Designing a minibinder for VasD, one variant at a time

A valine puts its greasy side chain among the polar and charged residues of a loop on VasD, a type VI secretion lipoprotein from Gammaproteobacteria. It shares our binding site with a group of aromatic rings and a second, highly charged loop.

The target sequence: MTMPKNIIRLLHLISYMCMCTFLTACSNSSWSIFPTRINSQILASFDINPDVNNRPSPLVIRIYELQSITAFNDADFFKLYDEEEATLGADLLSREEFELSPGQGREVTRTPNDKARYFAVIAAFRDIDQARWRVSLPLELNSKNTFVVRVNKHSVTINKR

The starting binder, 63 residues long: SLVELAERLYARLPPPRDPEARRMLFLFERQLRRYRRRGRDEELTPEEEALFREFYEYFLRRQ

The two are predicted to dock like this:
Amino acid sequence: MTMPKNIIRLLHLISYMCMCTFLTACSNSSWSIFPTRINSQILASFDINPDVNNRPSPLVIRIYELQSITAFNDADFFKLYDEEEATLGADLLSREEFELSPGQGREVTRTPNDKARYFAVIAAFRDIDQARWRVSLPLELNSKNTFVVRVNKHSVTINKR
Amino acid sequence: SLVELAERLYARLPPPRDPEARRMLFLFERQLRRYRRRGRDEELTPEEEALFREFYEYFLRRQ
Repeated sequence: MTMPKNIIRLLHLISYMCMCTFLTACSNSSWSIFPTRINSQILASFDINPDVNNRPSPLVIRIYELQSITAFNDADFFKLYDEEEATLGADLLSREEFELSPGQGREVTRTPNDKARYFAVIAAFRDIDQARWRVSLPLELNSKNTFVVRVNKHSVTINKR
Repeated sequence: SLVELAERLYARLPPPRDPEARRMLFLFERQLRRYRRRGRDEELTPEEEALFREFYEYFLRRQ
């Protein structure tokens, strides 16, 4: 008794349908294989943060990962600097603080908190009343964010590459 | 004079490391800039004298 050709063809068709089903199932996998990244260069000029006698001086820099930007943008410098957690509240996801000397550079590389939406920087200039001491930019999610932060005599600036 | 003593101490201070010292320096530097713009020939106001004295005594204790 020979196996009918219709059964052999049906088996091949079932095999083909199963193979297609497996391909469809693979397409339902997670799409987010590219984590959000931050790479920031922070570059100080030689004339940063002069004192009253016009001597350049080291400068405290803080970087933040923030969920929202309004509290950061509206804050008084001393309130933000001295009472950071109270001022930023739930917006504050991560912080790092370091000192830059005149002419010094620093590179910061990190994978931000999943809720992070902004990269923000403050600089504790000695002449804070005349300084542009804060900057921020939004993060592009699932992408590498490359920032250049320039610290000048009385100002900080940020650009995205 | 108080101003000369404060200025001489200021000239040799290292960058501040703690928040209290940073705030004290900020207040002194702002007031010193105002004083210099006004002219050195004038007497210190009571507010200026108190601030310059507070600055001097605060940092002298730490020397």

The valine is the target's V52, the rings are F77, F78 and Y81, and the charged loop runs from R126 to D129. The binder meets them with its first two helices and the loop between. Every structure and every shift in binding here is a computer's prediction, not a measurement. Each variant is compared with the parent, the best design up to that point, and all changes are made in the binder.

Q: What does A11->D do in the first helix?

A: It makes a better predicted binder. A11 offers only a backbone hydrogen bond to the target's R55. Aspartate forms a salt bridge with R55 and a hydrogen bond with N53, which probably outweighs the packing lost between the binder's R36 and the target's V52. This variant becomes the parent.

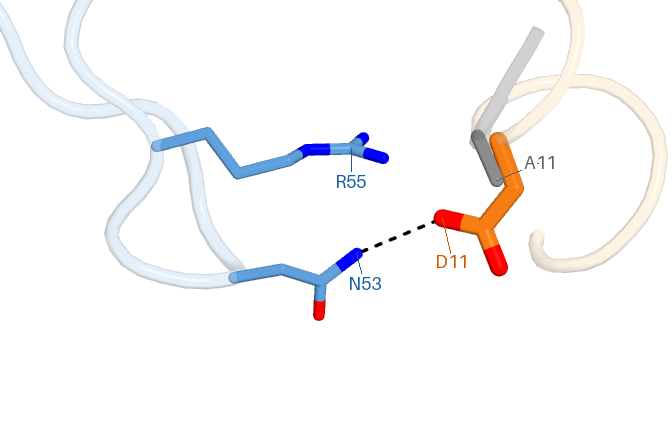
A11->D beside the target's N53 and R55, with the old side chain gray, the new one orange and target residues blue. In every panel, a dashed line is a polar contact in that particular model; the text counts only contacts that most of the models share.

Q: And R33->M, in the second helix?

A: This is a far poorer predicted binder. R33 lies against the target's V52 and D127, forms a salt bridge with D127 and hydrogen-bonds to the backbone of P50. With methionine, the binder cannot be placed reliably. Methionine keeps a long, flexible chain, so the charged tip is likely what is missed.

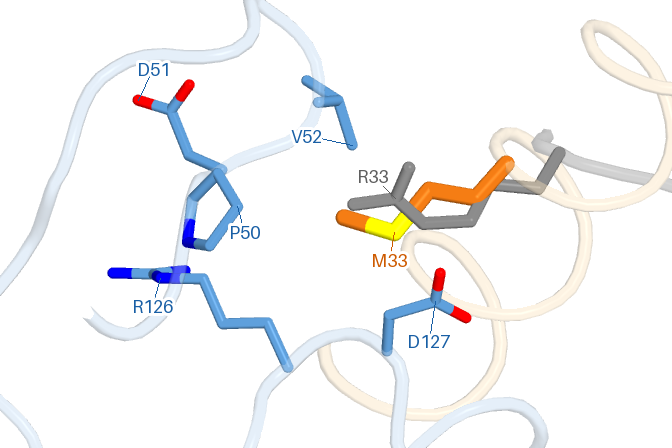
R33->M with the target's P50, V52 and D127.

Q: How about R17->K + E29->W + R30->H, spanning the loop and second helix?

A: The result is a much poorer predicted binder, with no dependable position on the target. In the parent, R17 has no lasting contact, R30 leans on the target's D129, and E29 touches V52 and forms a salt bridge with R126. Tryptophan cannot make that bridge, but we cannot divide the blame.

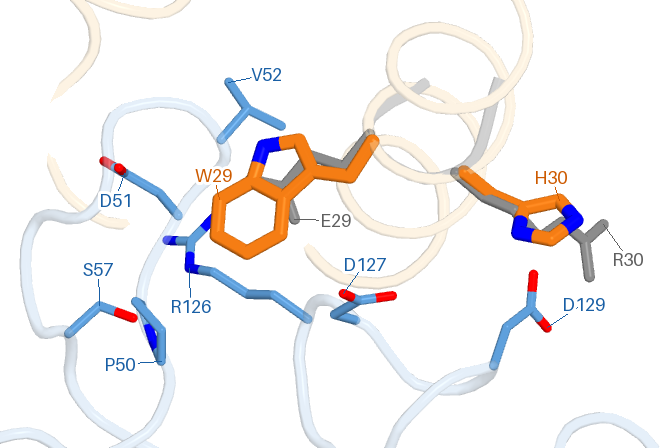
E29->W and R30->H, laid onto the parent's pose, near the target's V52, R126 and D129.

Q: What comes of R23->N + F26->R + R36->Q, all in the second helix?

A: A far poorer predicted binder, whose docking is uncertain. R23 had a salt bridge to the target's D82, F26 rested on F77 and F78, and R36 hydrogen-bonded to the backbone of V52. Putting a charge where rings meet may be costly, though no change is tested alone.

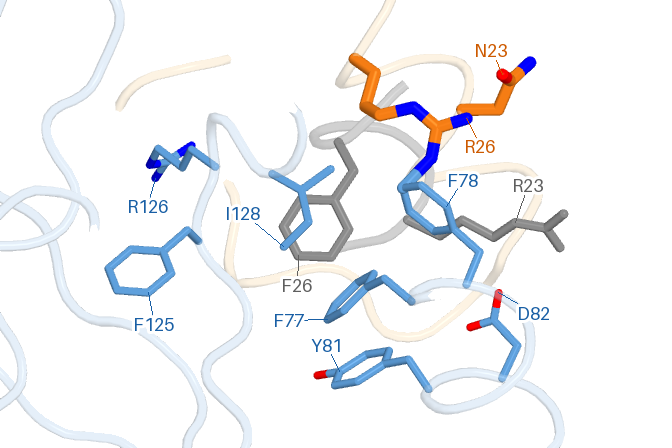
F26->R and R23->N facing the target's F77, F78 and D82.

Q: What about L25->Y on the same helix?

A: It too is a much poorer predicted binder, and no clear binding arrangement emerges. L25 only grazes the target's R126, so its contacts do not explain so large an effect.

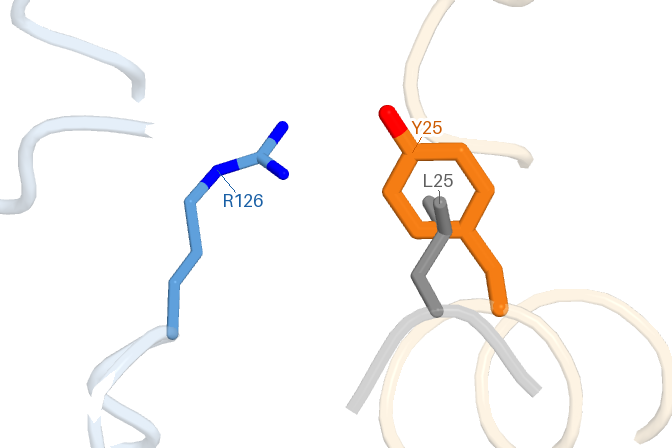
L25->Y near the target's R126.

Q: What happens with R23->H, near the start of that helix?

A: The variant is about as good a predicted binder as the parent, which we keep. The salt bridge to the target's D82 goes, and histidine settles against F78. One contact may be compensating for the other.

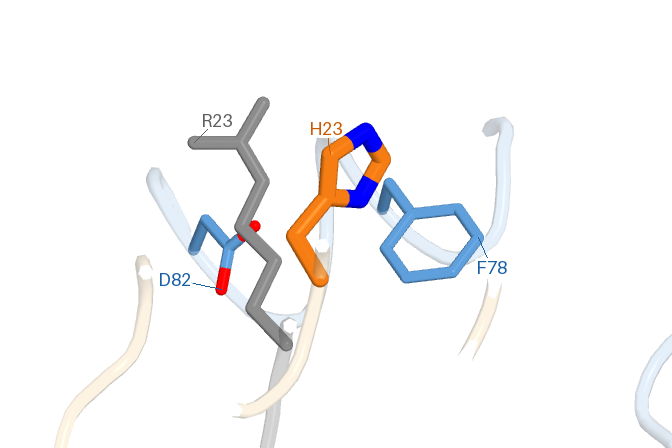
R23->H with the target's F78 and D82.

Q: And next door, R22->F?

A: Here we get a far better predicted binder. Arginine touches only the target's Y81, whereas phenylalanine nestles among F77, F78, Y81, A124 and F125. This looks like a hydrophobic pocket that suits a flat ring better than a charge. The binder's P19 also gains contact with Y81, and F26 with D129. The new parent carries D11 and F22.

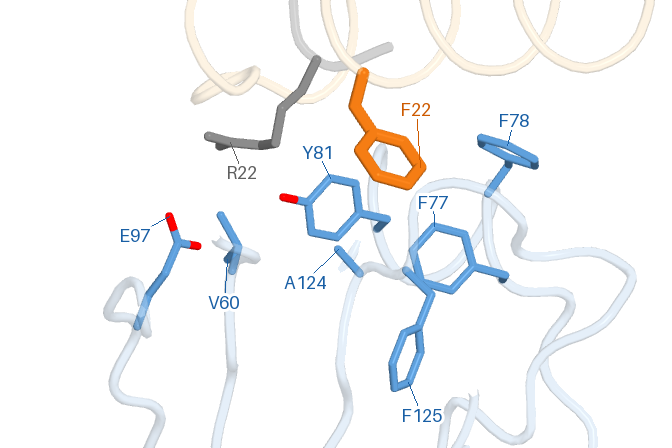
R22->F among the target's F77, F78, Y81, A124 and F125.

Q: What does L25->A do in the second helix?

A: It gives a far poorer predicted binder. The faint touch on the target's R126 disappears. Farther off, the binder's Y10 loses its hold on V52, and D11 its hydrogen bond to N53. Since both a larger and a smaller residue fare badly, leucine may help set the two helices in position.

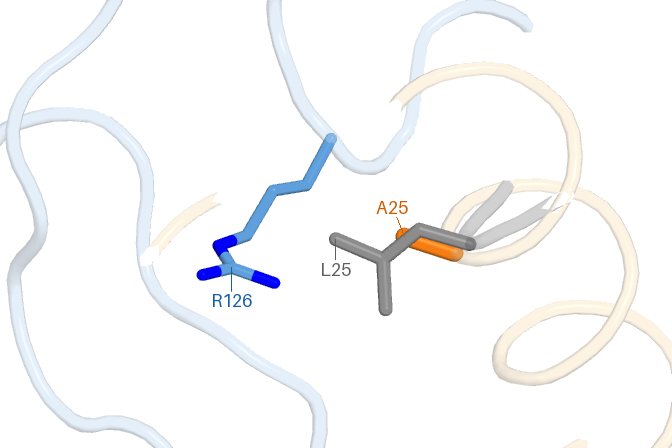
L25->A near the target's R126.

Q: Back in the first helix, how does Y10->K fare?

A: It is a poorer predicted binder. Tyrosine covers the target's V52 and hydrogen-bonds to its backbone and to R126. Lysine gives these up and brings a positive charge near R55 and R126, which probably repel it. Neighboring contacts shuffle too: the binder's E7 gains a hydrogen bond to N53 while D11 loses its own.

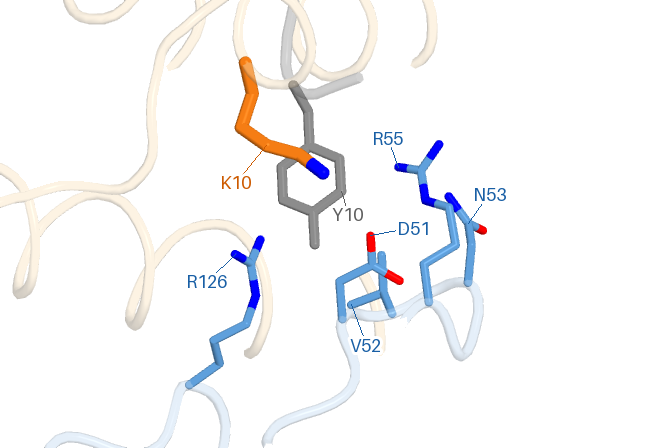
Y10->K with the target's V52, R55 and R126.

Q: What of P15->A + F26->L + E29->A, in the loop and second helix?

A: Together they yield a much poorer predicted binder that finds no convincing seat. In the parent, P15 rests on the target's P58, F26 on F78, I128 and D129, and E29 pairs with R126. Each side chain shrinks and a charge is removed, so several causes are possible.

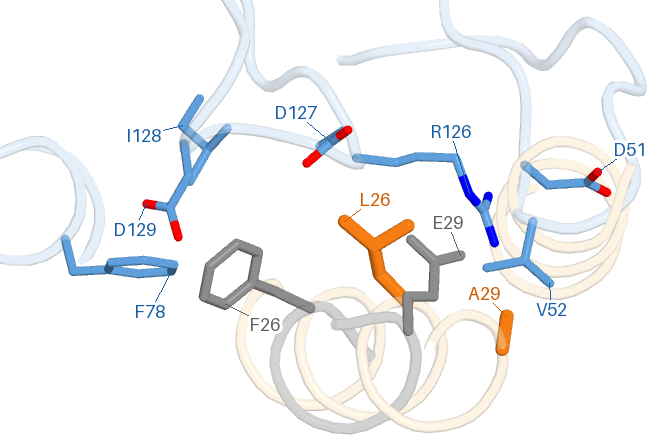
F26->L and E29->A, laid onto the parent's pose, near the target's F78, R126 and I128.

Q: And D11->A + F22->R + E29->D, across both helices?

A: This variant is a far poorer predicted binder, and its placement is unreliable. Two changes restore the starting residues, removing the acid at the target's R55 and the ring in the pocket. The third shortens the acid that pairs with R126. Reach may matter there, but all three changes share this result.

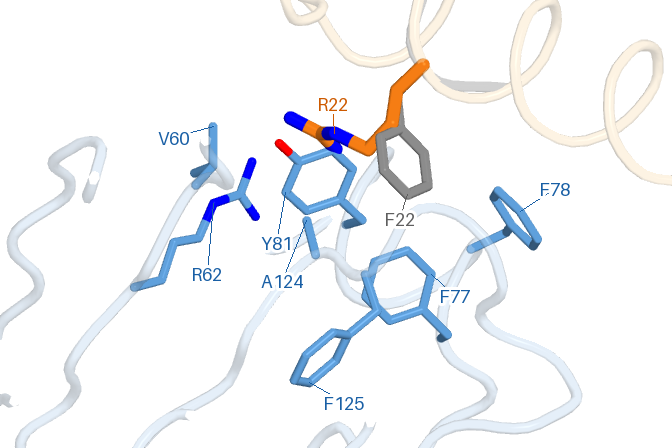
F22->R, laid onto the parent's pose, near the target's F77, F78 and Y81.

Q: Farther along the second helix, what does R36->F do?

A: A poorer predicted binder results. Arginine hydrogen-bonds to the target's N53 and the backbone of V52, while phenylalanine simply lies against V52. That packing apparently does not repay the lost bonds.

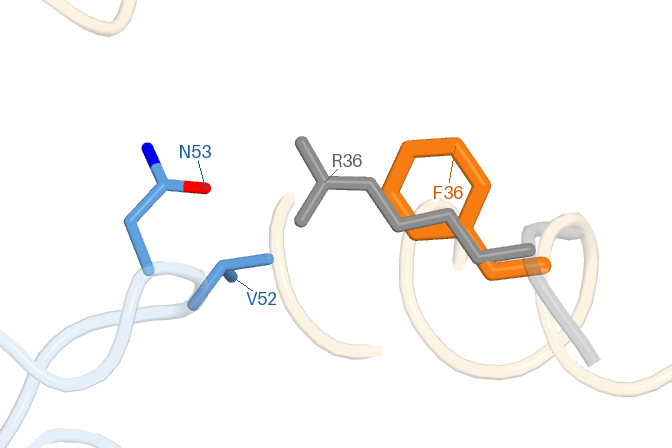
R36->F beside the target's V52 and N53.

Q: What happens with F22->W in the pocket?

A: Tryptophan makes a much poorer predicted binder. It still meets the target's F77, F78, A124 and F125, but loses Y81, as does the binder's P19. The larger ring may hold this end of the helix away from Y81.

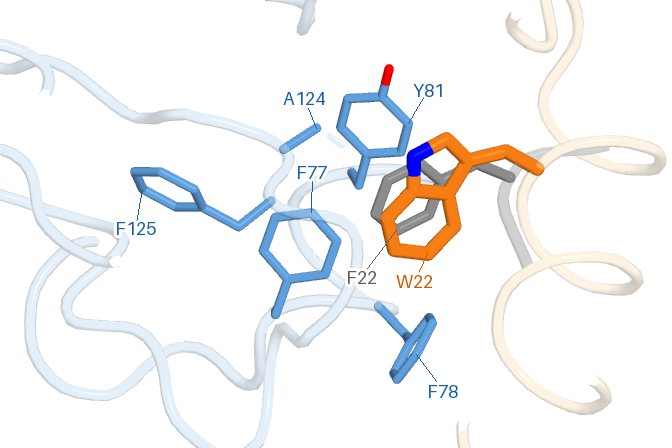
F22->W among the target's F77, F78, Y81, A124 and F125.

Q: One helical turn on, what about F26->G?

A: That is a far poorer predicted binder. The ring's contacts with the target's F78, I128 and D129 vanish, and the binder's E29 no longer nestles against R126. Glycine likely leaves a gap and may loosen the helix. A new salt bridge from the binder's R17 to E97 does not make up for it.

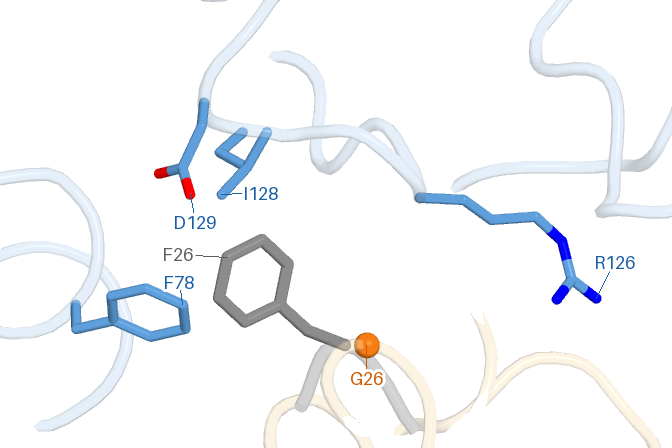
F26->G facing the target's F78, I128 and D129.

Q: How does P15->I + F26->Y + R36->L fare, in the loop and second helix?

A: The combination is a better predicted binder. I15 keeps proline's contact with the target's P58 and adds R126. Y26 keeps the ring against F78, I128 and D129, and adds a hydrogen bond to D129. L36 gives up arginine's hydrogen bonds and has no lasting contact. Elsewhere, the binder's R17 pairs with E97, F22 loses F125, and R30 loses a salt bridge to D129. No single change can take the credit, and all three pass into the new parent.

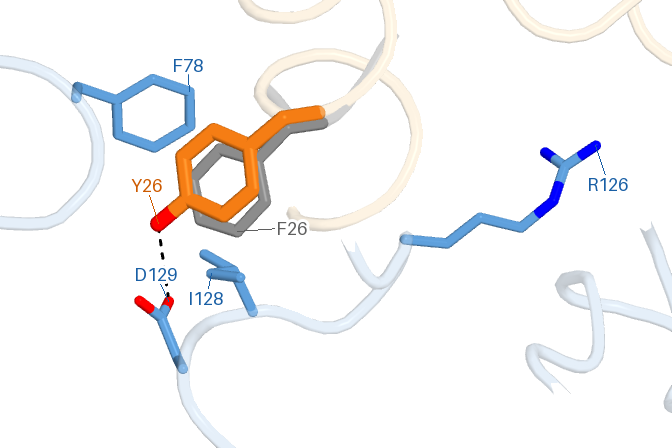
F26->Y with the target's F78, I128 and D129.

Q: What does E29->F do, midway along the second helix?

A: It produces a far poorer predicted binder, with no trustworthy fit to the target. Glutamate both touches the target's V52 and answers the charge of R126, and a ring cannot do the second job. This change stands alone, suggesting that the loss of E29 also contributed to the earlier combined results.

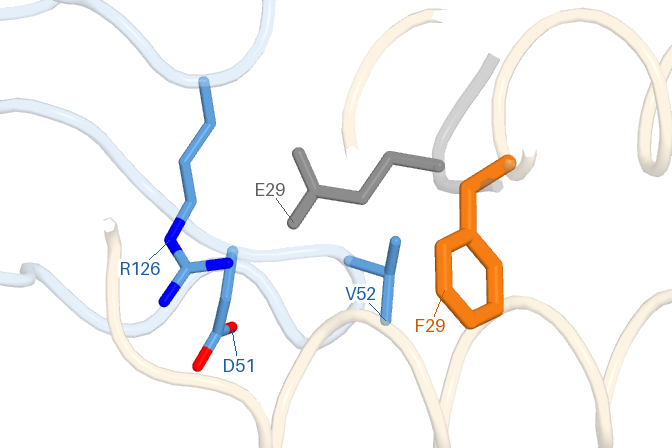
E29->F near the target's D51, V52 and R126.

Q: And F22->I in the pocket?

A: Isoleucine gives a much poorer predicted binder. It retains the target's Y81 but loses F77, F78 and A124. The binder's I15 also lets go of R126, while the backbone of R17 gains a hydrogen bond to Y81. Being hydrophobic seems insufficient, since this short, branched chain does not reach what the ring does.

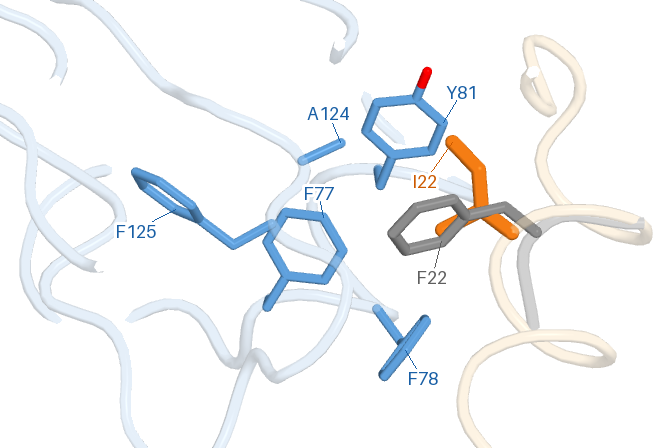
F22->I among the target's F77, F78, Y81 and A124.

Q: What about its neighbor, R23->I?

A: The variant is a poorer predicted binder. Isoleucine keeps arginine's contact with the target's F78 but drops the salt bridge to D82, and the binder's R33 loses its grip on D127. Histidine gave up the D82 bridge in an earlier parent without an evident cost, so that bridge alone may not explain the decline.

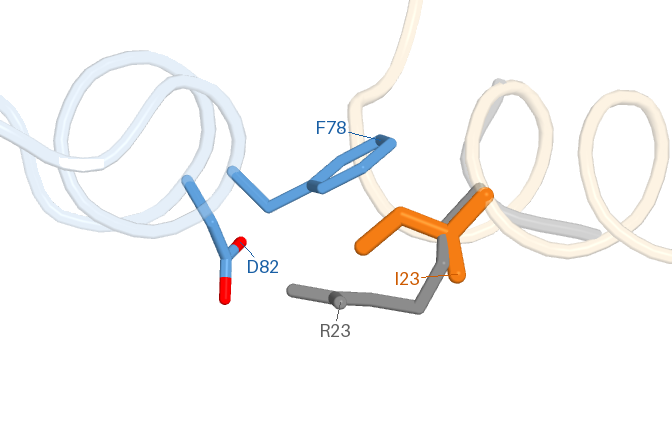
R23->I with the target's F78 and D82.

The best design overall carries A11->D + P15->I + R22->F + F26->Y + R36->L. It is a far better predicted binder than the start, and its interface is modelled with confidence.

Its sequence: SLVELAERLYDRLPIPRDPEAFRMLYLFERQLRRYLRRGRDEELTPEEEALFREFYEYFLRRQ

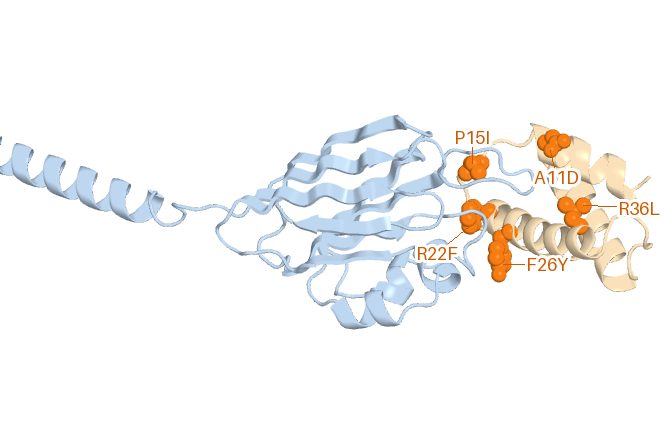
The final complex, with the target pale blue, the binder pale orange and side chains that differ from the start as orange spheres.

So what does this target want? The predictions favor phenylalanine at binder position 22, in the pocket lined by the target's F77, F78, Y81 and A124, over arginine, tryptophan or isoleucine. They favor a ring at 26 against F78 and I128, where tyrosine can also bond to D129. Around the target's V52, they favor residues that combine packing with polar bonds: tyrosine at 10, glutamate at 29 paired with R126, and arginine at 33 paired with D127. Aspartate at 11 complements R55.

Leucine is preferred at 25 despite its slight contact, and arginine or histidine suits 23. Isoleucine at 15 and leucine at 36 are supported only as part of a combination. The predictions argue against a positive charge at 10, a poorly fitting side chain at 22, glycine at 26, phenylalanine at 36, and trading the charges at 29 and 33 for grease.